The target was an anti-sigma factor antagonist from Spirochaetota: MDNINIAKDVRPGCVLLTVTGAVSSYTYGEFESRVHGALKENHVVLDLSGVTAMSSSGLGVLISAYDEGLKYQRRLCILNPSESVRRAIELTGFSEMFTVIKSLDELD

Starting antibody Fv, numbered sequentially along each chain: VH: QVQLVQSGAEVKKPGASVKVSCKAFGYTFTDYSIHWVRQAPGQGLEWVGWINPNSGLTNYAQKFQGRVTMTRDTSISTAYMELSRLRSDDTAVYYCARFEKLKETGGLKVYWGQGTMVTVSS VL: DIQMTQSPSSVSASVGDRVTIACRASQSKHGFFNWYQQRPGKAPQLLIYARSQLQSGVPSRFSGSGSGTDFTLTINSLQPEDFATYYCQQIYVGGMTFGGGTKLEIK

Backbone model:
């Protein structure tokens, strides 16, 4: 059974969501709700270093969240993606449309 | 200046193959995927597929699976699309294109090659 | 693959008119939704991205809207340079699809 954990940290200038576990067809709904909800508050950083699997549904959430973020003039950044997430992003053919960072220091 | 420059027009017979090139200027070629889009005369736009120039990874529209091959030569910043077993309904202008997220606005920009006319006739 | 049904296929209008072009996706998928303008003999140019965001340099008389499977492009107060063909596009995980196009002609 797939499990996901999403921890929220409200910081100056952004909301950090730390995601652990699988973003699958079973769990992507919670992922979507949390990401879109955070974008209504501020710019969003997703720490995806603990993500064990990223489905096409999960990638779809990232794309739609980027689109929705533009509505609020807010950014979505991916912090330190796991190998599974890096591979999944490459397979989209649009890897250059995602903002990937290695540390929070890159946010300025 | 980002620019994509394509090879010249081709005339082919049914059953032949064609290889169209797309040379990139003004950016790091391996950082952006190259998409191929075609347009038959008087018709709409049709996506053919993409190639990641860094990895060589490709993905093709289902319609073209088994007939299209996308490759690249990173030493000359050039992507290629080869379409085999040509038939008359492959007559089209073939474009290469690159997408970019603009840092200053967060918006999207698309850079197109000038197009390559491929005519397939008996 | 997603199919995009674009309507009307052509429209005849006068300078100053308001025109609305519709695009319907065969299914709702997470992805980017864009509009392109294409003049004869030229490559398409991005007009609107992310359903409603105007590309740099695009006049404010253009607007986009929609969600789910239904999307529209509206041109207020048509100008002579707006007579062109317009395409919707959806980019999704696994590929992209264009609508069939709408040719906007001067009346």
């Amino acid at each position: 059974m797939d499990n996901i954990n999403i921890a929220k940290d409200v910081r100056p200038g952004c909301v950090l969501l730390t995601v652990t576990g699988a973003v699958s067809s079973y769990t992507y709904g919670e992922f979507e709700s949390r990401v879109h909800g955070a974008l209504k508050e501020n710019h969003v950083v997703l720490d995806l270093s603990g993500v064990t699997a990223m489905s096409s549904s999960g990638l779809g959430v990232l794309i739609s969240a980027y689109d929705e973020g533009l509505k609020y003039q807010r950014r979505l950044c991916i912090l330190n993606p796991s190998e599974s997430v890096r591979r999944a992003i490459e397979l989209t053919g649009f890897s250059e449309m995602f903002t990937v960072i290695k540390s929070l220091d890159e946010l300025d | 200046q980002v620019q994509l420059v394509q090879s010249g027009a081709e005339v082919k017979k049914p059953g032949a193959s064609v290889k169209v090139s797309c040379k990139a200027f003004g950016y790091t070629f391996t950082d952006y995927s190259i998409h191929w889009v075609r347009q038959a005369p008087g018709q709409g736009l049709e996506w053919v597929g993409w190639i990641n120039p860094n990895s060589g990874l490709t993905n093709y529209a289902q319609k073209f699976q088994g007939r299209v091959t996308m490759t690249r030569d990173t030493s000359i910043s050039t992507a290629y699309m080869e379409l085999s077993r040509l038939r008359s309904d492959d007559t089209a202008v073939y474009y290469c294109a690159r997408f970019e997220k603009l840092k200053e606005t967060g918006g999207l920009k698309v850079y197109w090659g000038q197009g390559t006319m491929v005519t397939v006739s008996s | 693959d997603i199919q995009m049904t674009q309507s009307p296929s052509s429209v005849s209008a006068s300078v100053g008119d308001r025109v609305t072009i519709a695009c319907r996706a065969s299914q709702s998928k997470h992805g980017f939704f864009n509009w392109y303008q294409q003049r004869p003999g030229k490559a398409p140019q991005l007009l609107i991205y992310a359903r409603s965001q105007l590309q740099s340099g695009v006049p404010s008389r253009f607007s986009g809207s929609g969600s789910g499977t239904d999307f529209t492009l509206t041109i207020n107060s048509l100008q002579p340079e707006d007579f062109a063909t317009y395409y919707c596009q959806q980019i999704y995980v696994g590929g992209m699809t264009f609508g069939g196009g709408t040719k906007l002609e001067i009346k």

All structures were predicted, and every outcome came from comparing computed interfaces rather than from measurement.

## Trial 1: CDR-H1

Heavy-chain S33N replaced a serine that grazed target Gly93 and Glu96. With this mutation, affinity was predicted to rise, and the variant replaced the starting design as the baseline. Asn33 hydrogen-bonded to the backbone of target Gly93, probably because its longer side chain could bridge the gap. Light-chain Val93 lost contact with target Ser56.

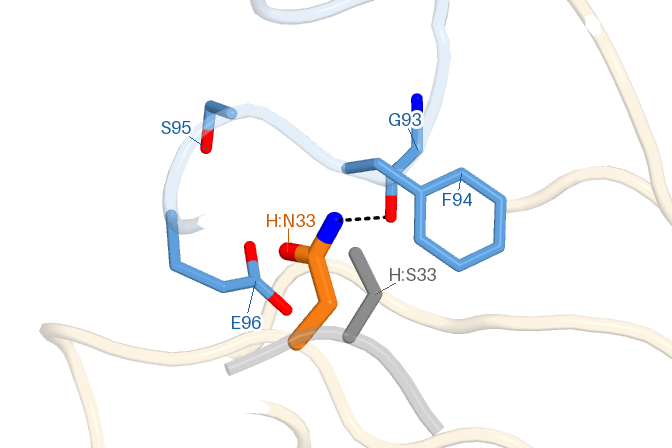
Heavy-chain S33N, old side chain gray and new orange, with target Gly93, Phe94, Ser95 and Glu96 in blue. In every panel, a dashed line is a polar contact in that particular model; a bond that most other predictions lack is treated as absent in the text.

## Trial 2: CDR-H1, CDR-L1 and CDR-L3

Heavy-chain I34M, at a position without steady target contact, came with light-chain H30Y/F32G/I91L. Light-chain His30 had touched target Gly60 and Ser64; Phe32, target Ile63, Tyr66 and Met97; and Ile91, target Phe94. Following these mutations, the binder was expected to bind about as tightly as the baseline, which stayed unchanged.

Tyr30 kept the Gly60 contact, Gly32 gave up the ring's packing, and Leu91 reached Met97 as well as Phe94. Heavy-chain Lys101 gained a salt bridge to target Asp67. Gains and losses may have cancelled.

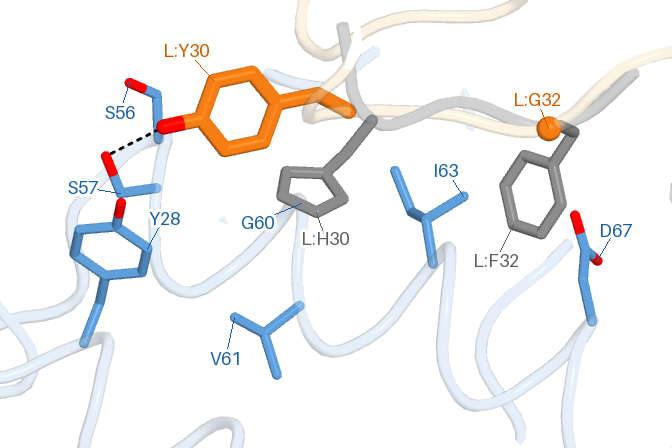
Light-chain H30Y/F32G, with target residues including Gly60, Ile63 and Asp67.

## Trial 3: CDR-H2 and the light chain

Heavy-chain S55D changed a serine hydrogen-bonded to target Glu90, alongside light-chain F32L/Y49R/Y92N. Light-chain Phe32 had rested against target Ile63, Tyr66 and Met97, and Tyr49 against target Leu70, while Tyr92 grazed target Thr92 and Phe94. Versus the baseline, this variant was predicted to be a far weaker binder and was dropped.

The complex could not be placed reliably, leaving its contacts unknown. Repulsion between Asp55 and Glu90 was one possible cause, but no mutation was isolated.

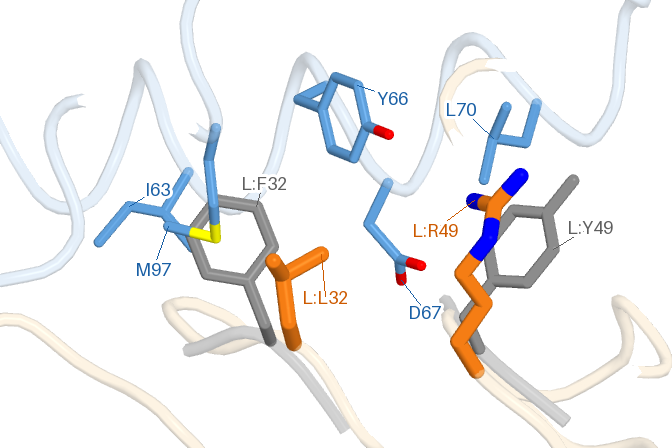
Light-chain F32L/Y49R, with target Ile63, Tyr66, Asp67, Leu70 and Met97.

## Trial 4: CDR-H3 position 108

Heavy-chain L108F replaced a leucine lying against target Met97. The mutation was computed to be unfavorable for binding and was not kept. Phe108 still touched Met97, so the contacts did not explain the decline.

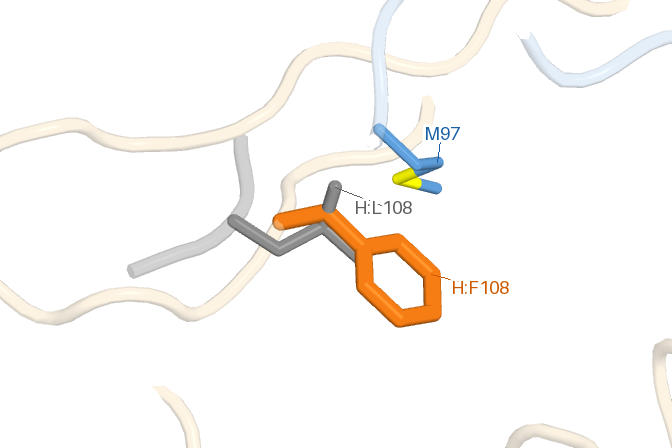
Heavy-chain L108F beside target Met97.

## Trial 5: CDR-H3 position 101

Heavy-chain K101R replaced a lysine that lay along target Tyr66, Met97, Phe98 and Thr99, hydrogen-bonding to Thr99 and the Met97 backbone. With arginine there, predicted affinity rose, and K101R joined the baseline.

Arg101 kept the Tyr66 and Met97 contacts. Light-chain His30 gained a hydrogen bond to target Glu32, and light-chain Phe32 traded target Tyr66 for Asp67. Other contacts were lost, so the benefit may have come from a wider adjustment of the interface.

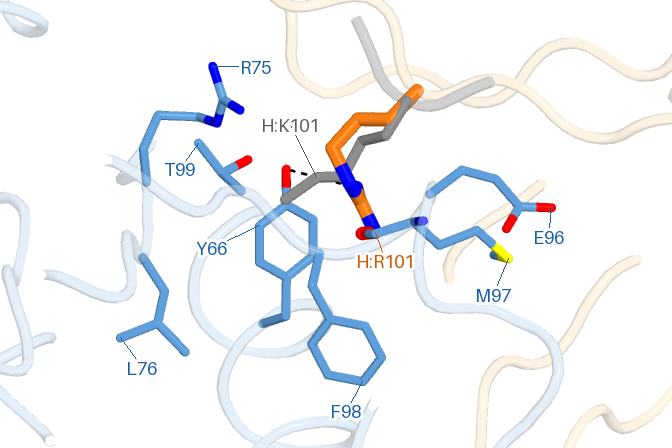
Heavy-chain K101R, with target residues including Tyr66, Met97, Phe98 and Thr99.

## Trial 6: CDR-H3 position 104

Heavy-chain E104R reversed the charge of a residue in marginal contact with target Arg75. After this mutation, modelled binding was about as tight as before, and the baseline stood. Arg104 hydrogen-bonded through its backbone to Arg75 and also bonded to the backbone of target Asp108. Lost light-chain contacts with target Glu32, Leu59 and Asp67 may have offset these gains.

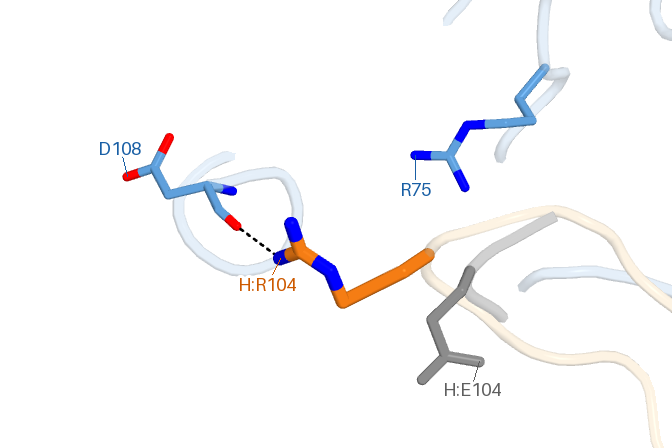
Heavy-chain E104R, with target Arg75 and Asp108.

## Trial 7: CDR-H2

Heavy-chain W50S removed a tryptophan that covered target Leu91, Thr92 and Gly93. Against the baseline, the variant was predicted to be the stronger binder and was carried forward.

Ser50 only brushed Gly93, but heavy-chain Asn33 and His35 both gained hydrogen bonds to target Glu96, with His35 leaving target Gly93 and Phe94. Removing the bulky ring probably let these polar residues settle around the carboxylate.

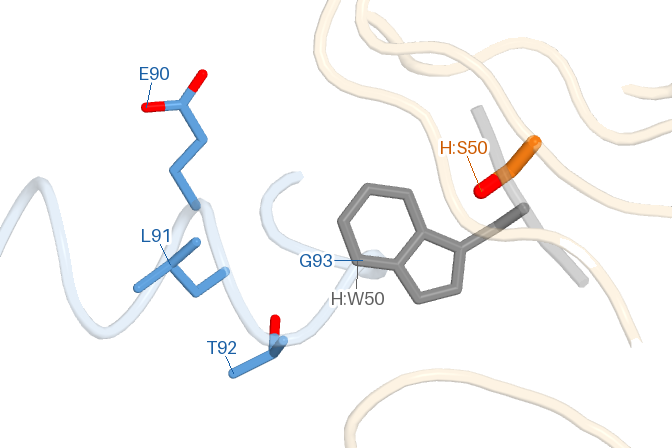
Heavy-chain W50S, with target Glu90, Leu91, Thr92 and Gly93.

## Trial 8: CDR-H2 and CDR-H3

Heavy-chain N52T/F99M/R101I/E104R came next. Phe99 had touched target Glu96 and Met97, and Arg101 had bonded to the Met97 backbone. Asn52 grazed target Glu90 and Ser95, and Glu104 grazed target Arg75. The combination was computed to be favorable for binding and became the baseline.

Met99 lay against target Phe94 and Glu96, and Ile101 against target Tyr66 and Met97. Heavy-chain Gly106 and light-chain Phe32 regained Tyr66, while Thr52 and Arg104 made little or no contact. A better hydrophobic fit was plausible, although no single mutation could be credited.

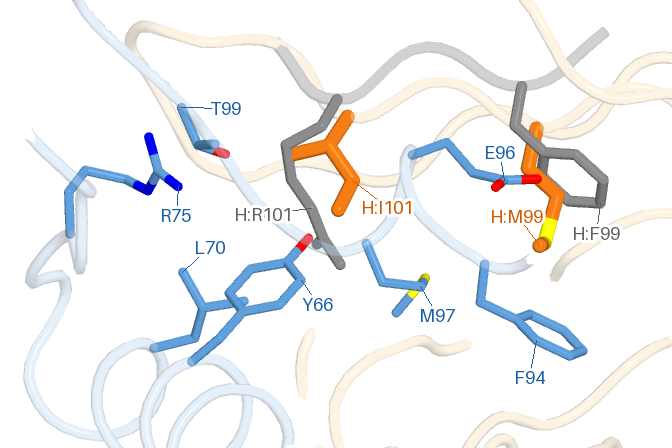
Heavy-chain F99M/R101I, with target residues including Tyr66, Phe94, Glu96 and Met97.

## Trial 9: CDR-H1 and CDR-H3

This trial combined heavy-chain N33D/M99Y/K103E/T105S. Asn33 had bonded to target Gly93, Ser95 and Glu96, and Met99 had touched target Phe94 and Glu96. Lys103 had contacted target Arg75, Thr99 and Ile101 and formed a salt bridge with target Glu106, while Thr105 skimmed target Leu70 and Arg75. With these mutations, affinity was predicted to fall sharply, and the baseline was retained.

No dependable binding arrangement emerged. Placing acids near Glu96 and Glu106 may have turned attraction into repulsion.

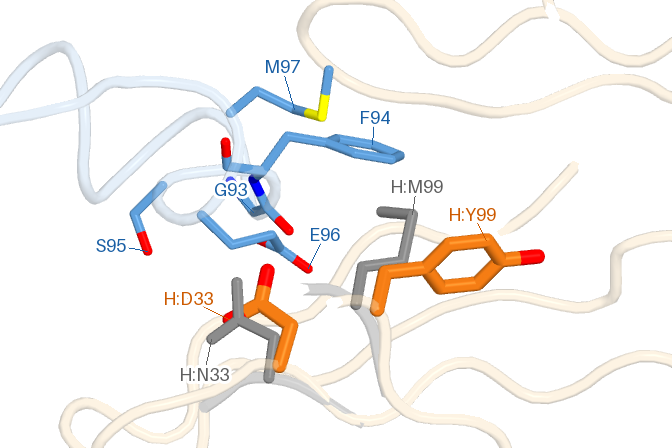
Heavy-chain N33D/M99Y laid onto the earlier design's pose, with target Gly93 through Met97.

## Trial 10: Methionine in CDR-L2

Light-chain A50M enlarged an alanine nestled against target Asp67 and Leu70. Following A50M, the binder was expected to bind less tightly, and alanine stayed. Met50 kept only Leu70, while heavy-chain Ile101 and Gly106 both lost target Tyr66. The added bulk probably disturbed the seating of CDR-H3.

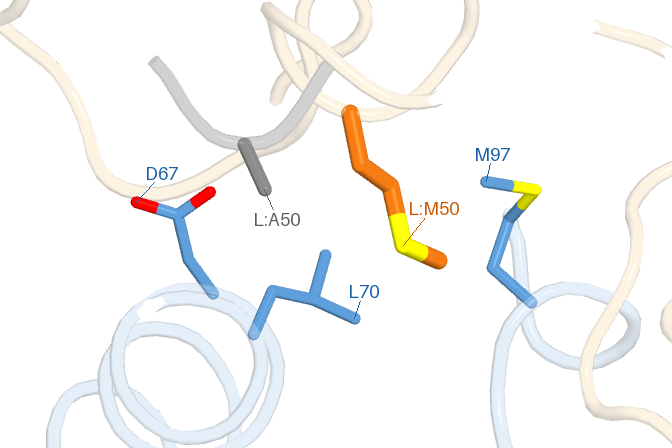
Light-chain A50M, with target Asp67, Leu70 and Met97.

## Trial 11: Tyrosine in CDR-L2

Light-chain A50Y replaced the same alanine beside target Asp67 and Leu70. Relative to the baseline, the variant was predicted to be a much weaker binder and was discarded. Tyr50 touched target Leu70 and Met97 and bonded to the Met97 backbone, yet the same heavy-chain contacts with target Tyr66 disappeared. Both substitutions suggested that this position had room for only a small side chain.

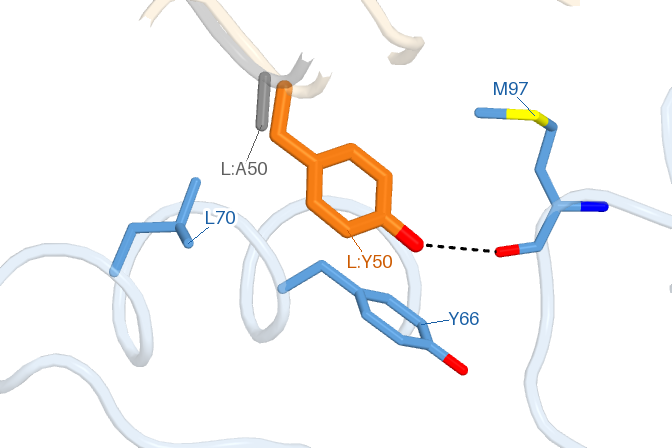
Light-chain A50Y, the old binder laid onto the new pose, with target Tyr66, Leu70 and Met97.

## Trial 12: CDR-H3 and CDR-L1

Heavy-chain M99N/I101K/K103P came with light-chain F32L. Met99 had touched target Phe94 and Glu96, Ile101 and Phe32 had shared target Tyr66 and Met97, and Lys103 had held target Arg75, Thr99, Ile101 and Glu106. The set was computed to be strongly unfavorable for binding and was dropped.

Asn99 lost Phe94, and Pro103, lacking both a charge and a backbone NH, made no steady contact. These losses probably outweighed the hydrogen bonds from Lys101 to Met97 and Thr99. Leu32 still reached Tyr66 and Met97.

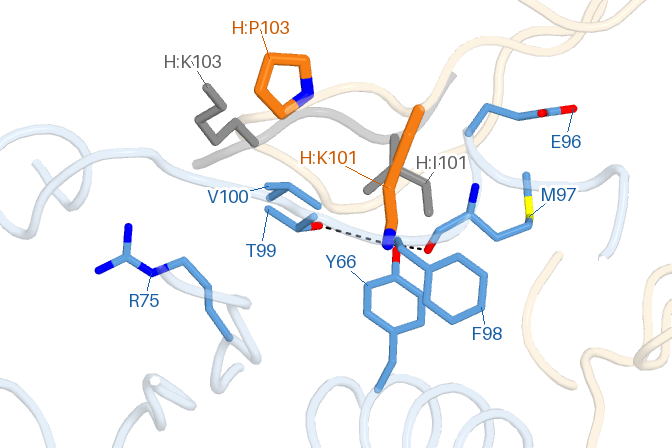
Heavy-chain I101K/K103P, with target residues including Tyr66, Arg75, Met97 and Thr99.

## Trial 13: CDR-H3 position 101

Heavy-chain I101K alone replaced the isoleucine against target Tyr66 and Met97. With lysine there, predicted affinity fell, so isoleucine remained. Lys101 kept only Met97. Heavy-chain Gly106 and light-chain Phe32 also lost Tyr66, and heavy-chain Lys103 lost its bond to target Arg75. The compact, nonpolar isoleucine seemed to support neighboring contacts better in this background.

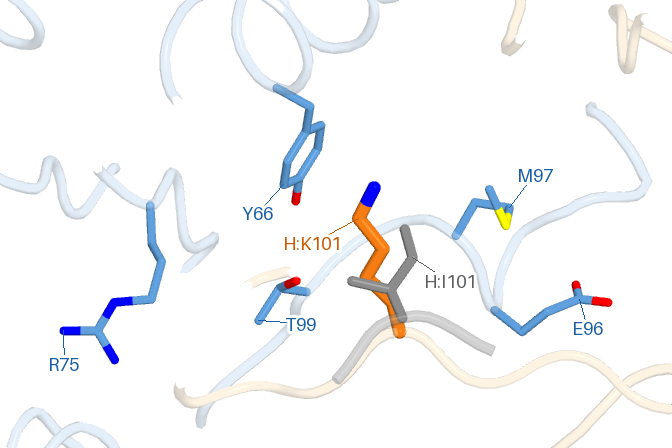
Heavy-chain I101K, with target residues including Tyr66, Arg75 and Met97.

## Trial 14: Heavy-chain loops and light-chain framework

Heavy-chain L57Q/I101L/G106P came with light-chain Y49K. Leu57 had touched target Glu90 and Leu91; Ile101, target Tyr66 and Met97; and Tyr49, target Leu70. The Gly106 backbone had bonded to Tyr66. After these mutations, the binder was expected to bind far less tightly, and none was kept.

Gln57 bonded to the Leu91 backbone, and Leu101 preserved the isoleucine's contacts. Pro106 met Leu70, the Tyr66 bond passed to heavy-chain Gly107, and Lys49 had no steady contact. A shifted loop and lost aromatic packing were plausible causes that could not be separated.

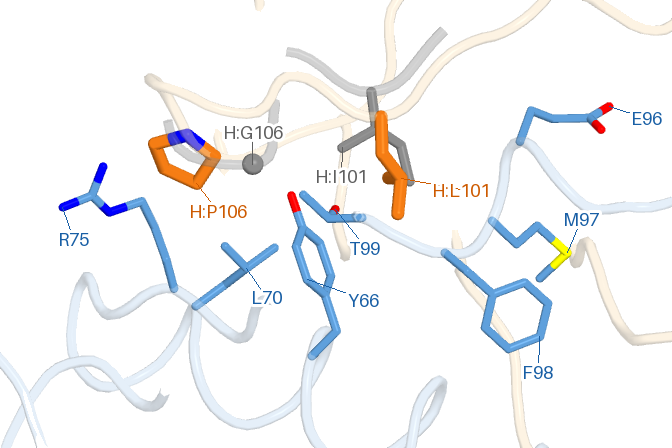
Heavy-chain I101L/G106P, with target residues including Tyr66, Leu70, Glu96 and Met97.

## Trial 15: CDR-H1

Heavy-chain N33H replaced the asparagine hydrogen-bonded to target Gly93, Ser95 and Glu96. Versus the baseline, the variant was predicted to be the weaker binder and was set aside. His33 retained those partners and added target Phe94, so the contacts offered no clear explanation.

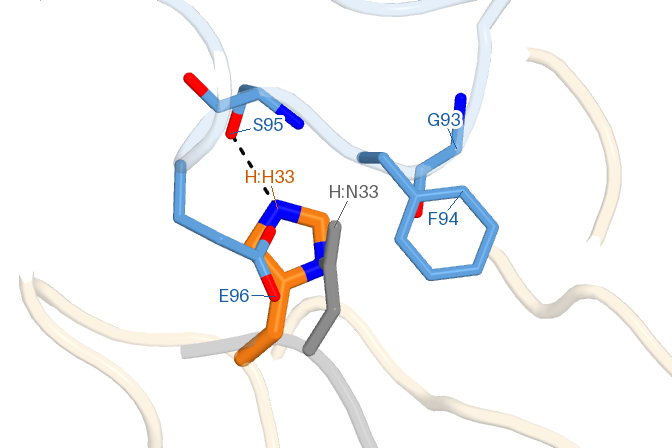
Heavy-chain N33H, with target Gly93, Phe94, Ser95 and Glu96.

## What the predictions favored

The best design carried heavy-chain S33N/W50S/N52T/F99M/K101I/E104R and an unchanged light chain. It was predicted to bind far better than the start, with a confidently modelled interface.

Final sequence: VH: QVQLVQSGAEVKKPGASVKVSCKAFGYTFTDYNIHWVRQAPGQGLEWVGSITPNSGLTNYAQKFQGRVTMTRDTSISTAYMELSRLRSDDTAVYYCARMEILKRTGGLKVYWGQGTMVTVSS VL: DIQMTQSPSSVSASVGDRVTIACRASQSKHGFFNWYQQRPGKAPQLLIYARSQLQSGVPSRFSGSGSGTDFTLTINSLQPEDFATYYCQQIYVGGMTFGGGTKLEIK

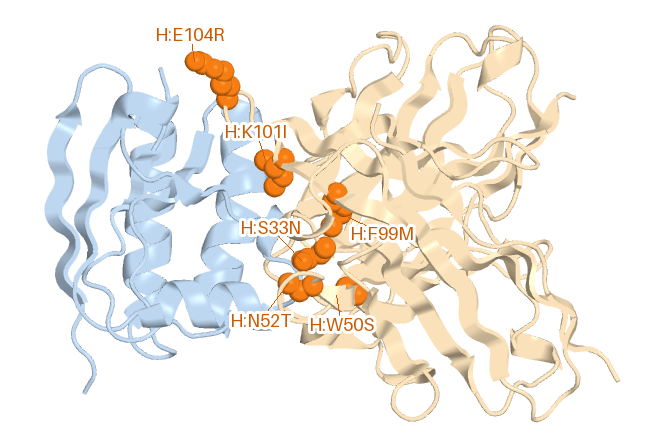
The final complex, with the target pale blue, the binder pale orange and side chains that differ from the start as orange spheres.

Around target Gly93 to Glu96, the predictions favored hydrogen bonding from heavy-chain Asn33 and His35, with a small residue at heavy-chain position 50. Nonpolar side chains surrounded target Phe94, including heavy-chain Trp47 and Met99 and light-chain Ile91 and Met96.

Target Tyr66 and Met97 were best served by hydrophobic heavy-chain Ile101 and light-chain Phe32, with heavy-chain Gly106 supplying a backbone bond to Tyr66. Light-chain Tyr49 and a small Ala50 covered target Leu70. Positive charges met the target's acids: heavy-chain Lys103 at Glu106, and light-chain Arg51 at Asp67 and Glu68.

The predictions disfavored bulk at light-chain position 50, as well as heavy-chain His33, Lys101 and Phe108. Acids at heavy-chain positions 33 and 103 and prolines in CDR-H3 also looked worth avoiding, although they were tested only in combinations.